# Minibinder design against a Pseudomonas immunity protein

The target is the Immunity protein 30 domain-containing protein from Pseudomonas.

Target sequence: MKFSYDLLFGLPDEKIALFCLLGAQRMEGIYDKFCKKYLDGVNANSDALRELFELLEGGGKSRLELIYNRVYSAIPDTEDYDDELADQAQCAIISTSYCISYLVEKNREMARFAVEKIFDAIDVLGEDVGMFIAAEVSWCEELINDLSAADLSDNAFVECLVVRNLGHSIPVV

Starting minibinder: MSSSLQDIYERLRDALSGDRDDALRQWRVAKVPAGDQYGDDPTFQALAEAVDRYFEQGSDSESVLEAYERSAGLQPSA

In silico complex, binder last:
């Protein structure tokens, strides 16, 4: 099963943005485990995602640049850790950085890179990867379908979507 | 925010003037998104090869600058 980026890019820009943030959100548990293990619980990724969901309501380029710099500074050098969790966490936070780049630039290559990092994070699992890829593609297709029909000003719908999204989190190593 | 190759070069040049271990960590981190965006670009490949050689073999930072400028077709200002 292979994800179709053409399907994603049939959505308007604001729905692509939400799709990518929801993808980064599915990896939040990965970076959370990493920062609890190695960074004394300091979690720049979760802080950024919280702010970015707020900024979907509206926000300026200068605030996005500030968030981007904090996220970029928190990307781990995987050579420091000798632990596959660090490889997976790097995927998670780089995906968040690409979400920010998409919000600033509306460049669809940034959205594609954000999504590719999800599949890179799955690849770190090593075994049963095909099953996890298929599950992720299936959820992504369901999300795109729901977003296609969505009214993003309907806060209850969006909140429900966020709750459903958390049930499809990417497995942590 | 994606960065241009020029922005990547400038951040790297600044890092190379500072602590060597910090510069190496910054380069290792930067290579990942830069590789996503520019992995097939010959200018980036030349820059990455020169920087890797600097950290592995102790070439000076001038060779990094020259590799980038030569691959990008830039002339030294002045």
């Amino acid at each position: 099963m292979k994800f179709s980026y053409d399907l994603l890019f049939g959505l308007p820009d604001e729905k692509i943005a939400l799709f990518c943030l929801l993808g980064a959100q599915r990896m939040e548990g990965i970076y959370d485990k990493f920062c609890k293990k190695y960074l004394d619980g300091v979690n720049a990724n979760s802080d950024a995602l919280r702010e970015l969901f707020e900024l979907l309501e509206g926000g300026g380029k200068s605030r996005l640049e500030l968030i981007y710099n904090r996220v970029y500074s928190a990307i781990p050098d995987t050579e420091d850790y000798d632990d596959e969790l660090a490889d997976q966490a790097q995927c998670a936070i780089i995906s968040t950085s690409y979400c920010i780049s998409y919000l600033v630039e509306k460049n669809r290559e940034m959205a594609r890179f954000a999504v590719e990092k999800i599949f890179d994070a799955i690849d770190v699992l090593g075994e049963d990867v095909g099953m996890f890829i298929a599950a992720e593609v299936s959820w992504c297709e369901e999300l795109i379908n729901d977003l296609s029909a969505a009214d993003l000003s309907d806060n209850a719908f969006v909140e429900c979507l966020v709750v459903r999204n958390l049930g499809h989190s990417i497995p942590v190593v | 925010m994606s960065s241009s190759l020029q922005d990547i070069y400038e951040r790297l040049r600044d890092a190379l003037s500072g602590d060597r271990d910090d510069a190496l960590r910054q380069w290792r981190v930067a290579k990942v998104p830069a590789g996503d965006q520019y992995g097939d670009d010959p200018t980036f490949q030349a820059l990455a090869e020169a920087v890797d050689r600097y950290f592995e073999q102790g070439s000076d930072s001038e060779s990094v600058l020259e590799a980038y400028e030569r691959s990008a077709g830039l002339q030294p200002s002045a």

All structures and binding effects described here are computed, not measured.

## Trial 1: Pro33Ile and Tyr54Arg

In the starting design, our first reference, binder Pro33 sits in helix 2 and hydrogen-bonds through its backbone to target Tyr98. Tyr54, in helix 3, has no persistent contact. With both changes, predicted affinity increases greatly, and this design becomes the reference.

Ile33 keeps the hydrogen bond and lies against target Tyr72, Ile94 and Tyr98, while Arg54 makes no lasting contact. A branched hydrocarbon plausibly suits this hydrophobic patch, though the trial cannot separate the two changes.

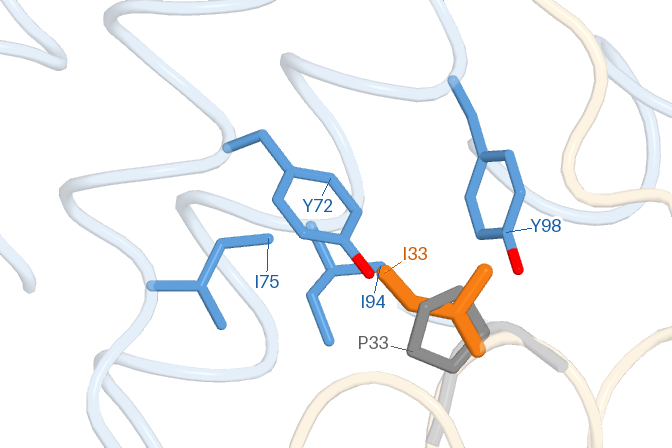
Pro33Ile beside target Tyr72, Ile75, Ile94 and Tyr98, with the old side chain gray, the new one orange and target residues blue. Each close-up shows one of several predicted models, with close polar atoms joined by dashes; the text goes by what most predictions agree on, which may be fewer bonds.

## Trial 2: Asp36Glu

Binder Asp36, in helix 2, hydrogen-bonds to target Tyr98, touches Phe113 and forms a salt bridge with Lys117, with the like-charged Asp120 nearby. Lengthening it to glutamate makes the modelled interaction much weaker.

The hydrogen bond and salt bridge survive, but the Phe113 contact goes, and binder Ile33 loses target Ile94 and its backbone bond to Tyr98. Accommodating the extra methylene probably disturbs the neighboring fit.

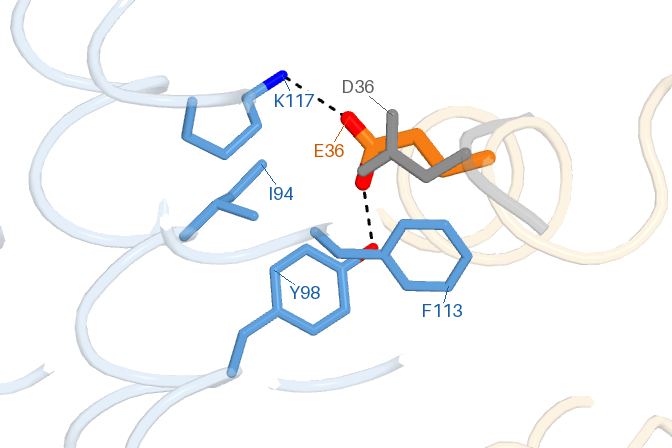
Asp36Glu with target Ile94, Tyr98, Phe113 and Lys117.

## Trial 3: Ser2Gly and Arg28Tyr

Ser2, in the binder's N-terminal loop, makes a backbone hydrogen bond to target Glu105. Arg28, in helix 2, forms salt bridges with target Asp77 and Glu79. The double variant is a far poorer predicted binder.

It has no reliably modelled placement on the target. Removing a positive charge from beside two carboxylates is a likely cost, but the glycine may also contribute.

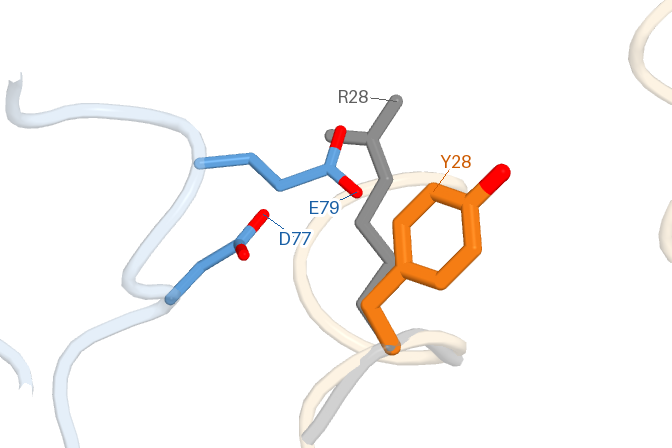
Arg28Tyr overlaid on the earlier design's pose, with target Asp77 and Glu79.

## Trial 4: Asp36Leu

Leucine replaces the binder aspartate that links target Tyr98 and Lys117. The predicted effect is strongly negative.

The binding mode becomes uncertain. Leucine branches like aspartate but offers neither charge nor hydrogen bonding, so the site appears to need polar chemistry despite its aromatic rings.

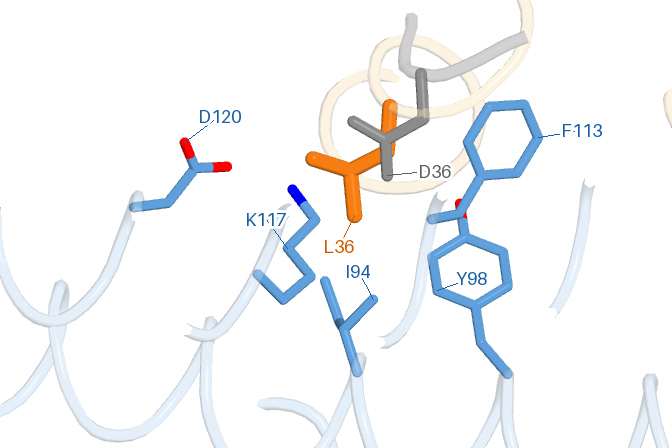
Asp36Leu superimposed on the earlier pose, with target Ile94, Tyr98, Phe113, Lys117 and Asp120.

## Trial 5: Asp36Asn

Asparagine keeps the size of binder Asp36 but removes the charge facing target Lys117 and Asp120. Predicted affinity decreases sharply.

Asn36 still hydrogen-bonds to target Tyr98, but the salt bridge is gone and binder Ile33 loses its packing against Ile94 and Tyr98. Alongside the glutamate result, this suggests that both negative charge and short reach matter.

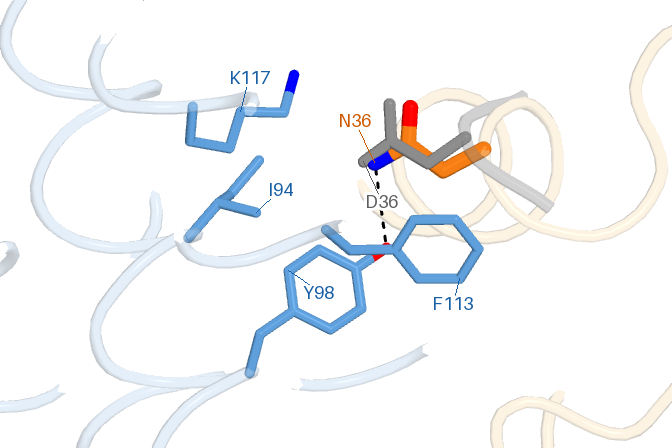
Asp36Asn near target Ile94, Tyr98, Phe113 and Lys117.

## Trial 6: Arg11Tyr and Arg28His

Binder Arg11, in helix 1, rests against target Tyr72, while Arg28 pairs with Asp77 and Glu79. Replacing both is expected to reduce affinity substantially.

No dependable complex emerges. Histidine is shorter than arginine and mostly neutral, so it probably serves the acidic pair poorly, though its effect is entangled with that of Tyr11.

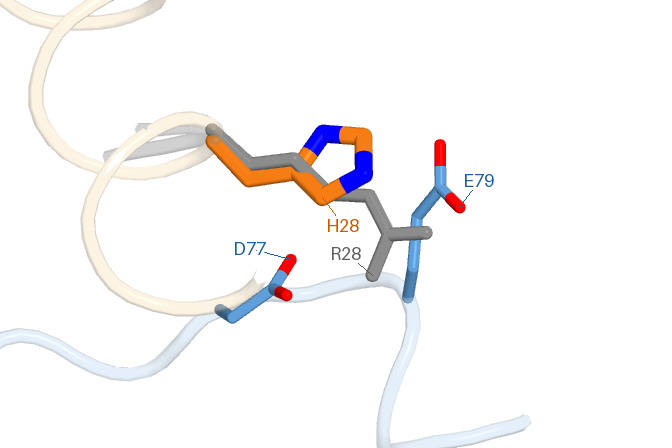
Arg28His laid onto the earlier pose, with target Asp77 and Glu79.

## Trial 7: Ser3Leu

Ser3, in the binder's N-terminal loop, has no consistent partner on the target. With leucine here the modelled interaction gets stronger, and the change is carried into the reference.

Leu3 packs against target Tyr72, and binder Ser2 gains a hydrogen bond to Glu105. Binder Ile33 gives up its contacts with Tyr72 and Tyr98, but covering the Tyr72 ring from the loop may more than compensate.

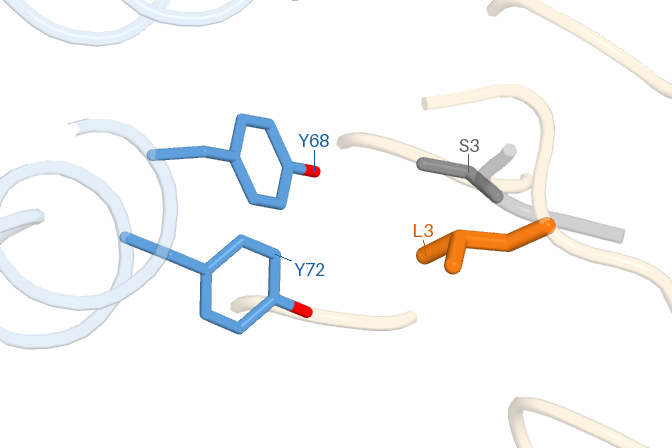
Ser3Leu with target Tyr68 and Tyr72.

## Trial 8: Arg28Gly

Binder Arg28 now lies along target Asp77 and Glu79, with a salt bridge to Asp77. Removing its side chain gives a poorer predicted binder.

Gly28 only grazes Asp77, and binder Arg25 also loses its salt bridge to target Asp80. The hold on this acidic stretch seems to loosen, and glycine may destabilize the helix as well.

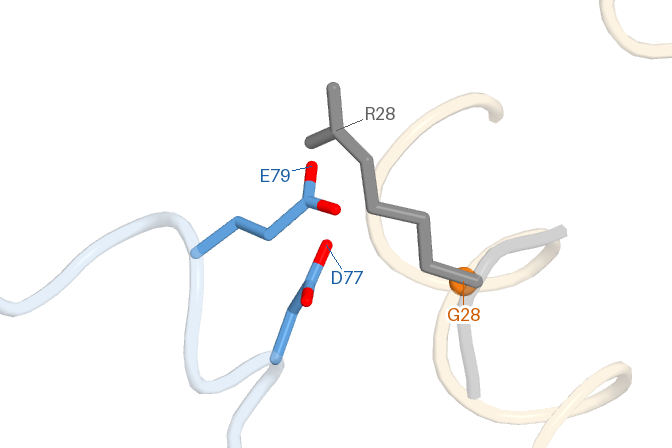
Arg28Gly beside target Asp77 and Glu79.

## Trial 9: Arg28Lys

Lysine preserves the positive charge that binder Arg28 presents to target Asp77 and Glu79. Predicted affinity decreases.

Lys28 forms salt bridges with both, although binder Val29 loses contact with Asp77. The contacts do not fully explain the drop; arginine's broad guanidinium group may simply fit better.

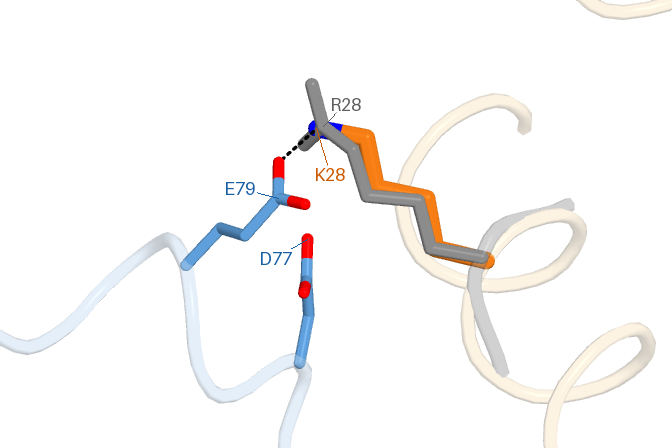
Arg28Lys with target Asp77 and Glu79.

## Trial 10: Val32Asn

Binder Val32, in helix 2, only brushes target Gln90, Ile94 and Lys117. The predicted effect of asparagine is negative.

Asn32 gains a hydrogen bond to Gln90, which may not repay the cost of stripping water from an amide near the hydrophobic Ile94.

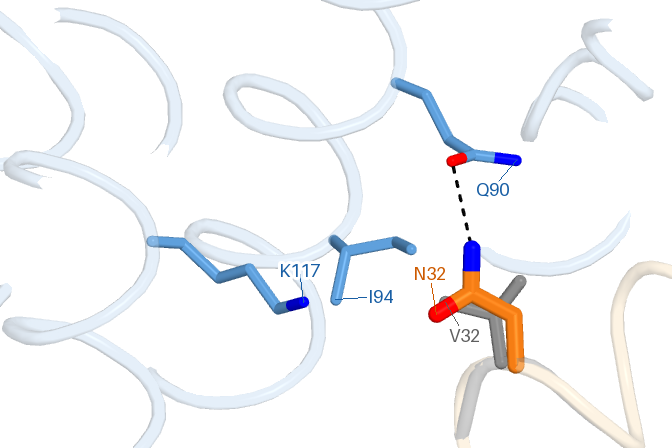
Val32Asn among target Gln90, Ile94 and Lys117.

## Trial 11: Arg11Ile and Asp36Ile

Isoleucine replaces both binder Arg11, which touches target Tyr72, and Asp36, the partner of Tyr98 and Lys117. The modelled interaction gets far weaker.

The binder cannot be placed with confidence. Losing the carboxylate could be enough, judging from the single changes at position 36, but Ile11's share is unknown.

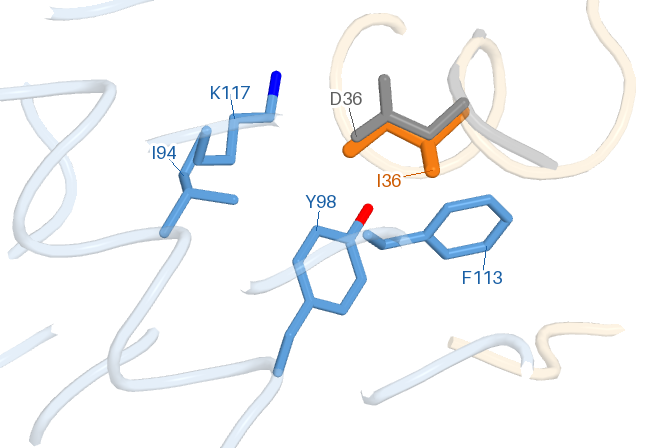
Asp36Ile overlaid on the earlier pose, with target Ile94, Tyr98, Phe113 and Lys117.

## Trial 12: Ser2Tyr

Binder Ser2 hydrogen-bonds to target Glu105 through both backbone and side chain. With tyrosine, predicted affinity is essentially unchanged, so the reference keeps serine.

Tyr2 retains the backbone bond and trades the other for packing against target Met110, apparently an even exchange.

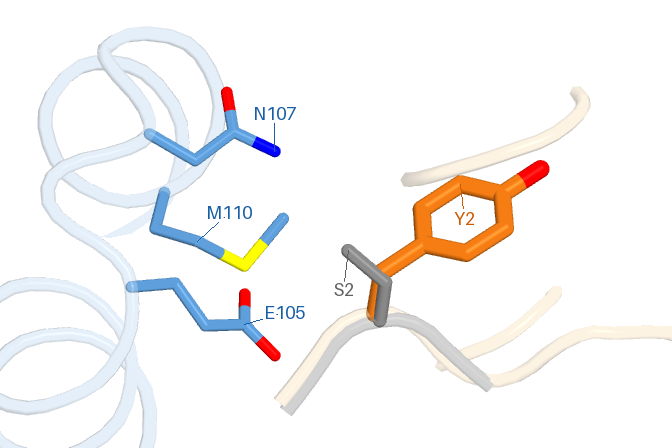
Ser2Tyr with target Glu105, Asn107 and Met110.

## Trial 13: Ile33Pro

Binder Ile33 currently packs against target Ile94. Restoring the original proline is expected to reduce affinity.

Pro33 makes only glancing contact with target Tyr72, Ile94 and Tyr98. Because Arg54 stays in place, this shows that isoleucine contributes in its own right, probably by reaching the hydrophobic patch and perhaps by favoring a regular helix.

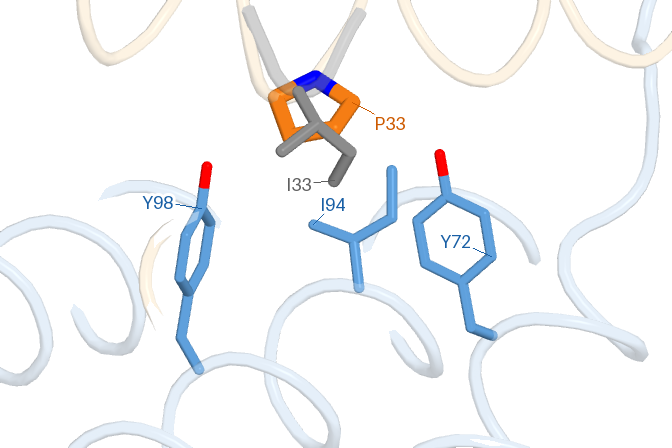
Ile33Pro near target Tyr72, Ile94 and Tyr98.

## Trial 14: Val29His

Binder Val29, in helix 2, nestles against target Tyr72, Ile75 and Asp77. Histidine makes it a much poorer predicted binder.

The model finds no convincing arrangement for the complex. A larger, polar ring is probably hard to fit where a compact hydrophobic side chain sat.

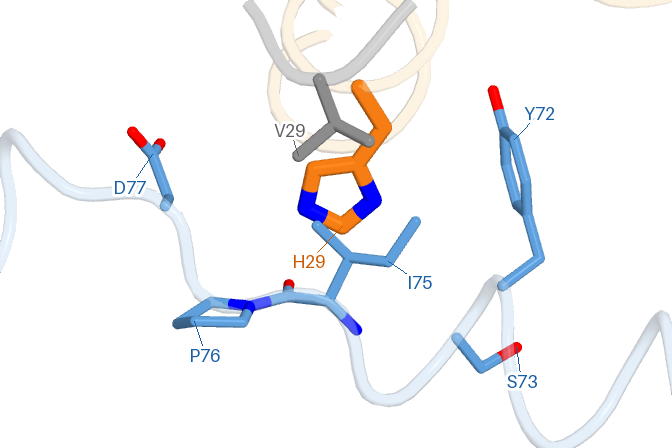
Val29His superimposed on the earlier pose, with target Tyr72, Ser73, Ile75, Pro76 and Asp77.

## Trial 15: Ala30Leu

Binder Ala30, in helix 2, just skims target Tyr72. With leucine, predicted affinity increases, and this variant becomes the reference.

Leu30 is equally marginal at the interface, so its own contacts do not explain the gain. The effect may be indirect: binder Met1 leaves target Glu65 and gains Ser101 and Glu105, Ser2 adds a hydrogen bond to Asn107, and binder Arg11 leaves Tyr72.

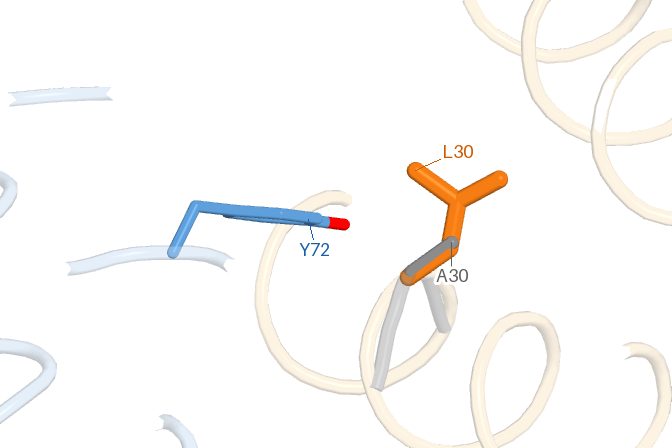
Ala30Leu beside target Tyr72.

## What the predictions favor

The best design carries Ser3Leu, Ala30Leu, Pro33Ile and Tyr54Arg. It is a far better predicted binder than the start, with a confidently modelled interface.

Final sequence: MSLSLQDIYERLRDALSGDRDDALRQWRVLKVIAGDQYGDDPTFQALAEAVDRRFEQGSDSESVLEAYERSAGLQPSA

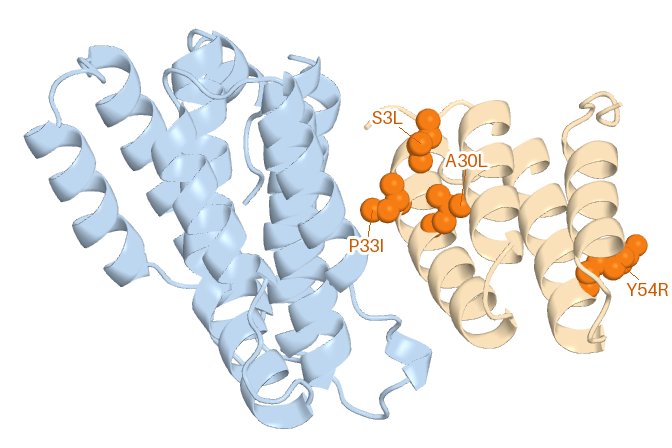
The whole final complex, with the target pale blue, the binder pale orange and side chains that differ from the start as orange spheres.

Binder helix 2 carries most of the interface. At one end, the predictions favor arginine at position 28 against target Asp77 and Glu79, with binder Arg25 alongside at Asp77 and Asp80. At the other, they favor aspartate at 36 for target Tyr98 and Lys117, while binder Gln37 touches Phe113. Between them, nonpolar side chains do best: valine at 29 against target Tyr72 and Ile75, valine at 32, and isoleucine at 33 against Ile94.

The N-terminal loop adds a second foothold, with binder Met1 against target Tyr68, Ser101 and Val104, and position 2, which tolerates serine or tyrosine, bonding to Glu105. Leucine is favored at 3 and 30, while Arg54 has no demonstrated role.

The predictions argue against lengthening or neutralizing binder Asp36, replacing Arg28 even with lysine, and putting histidine at 29, asparagine at 32 or proline at 33.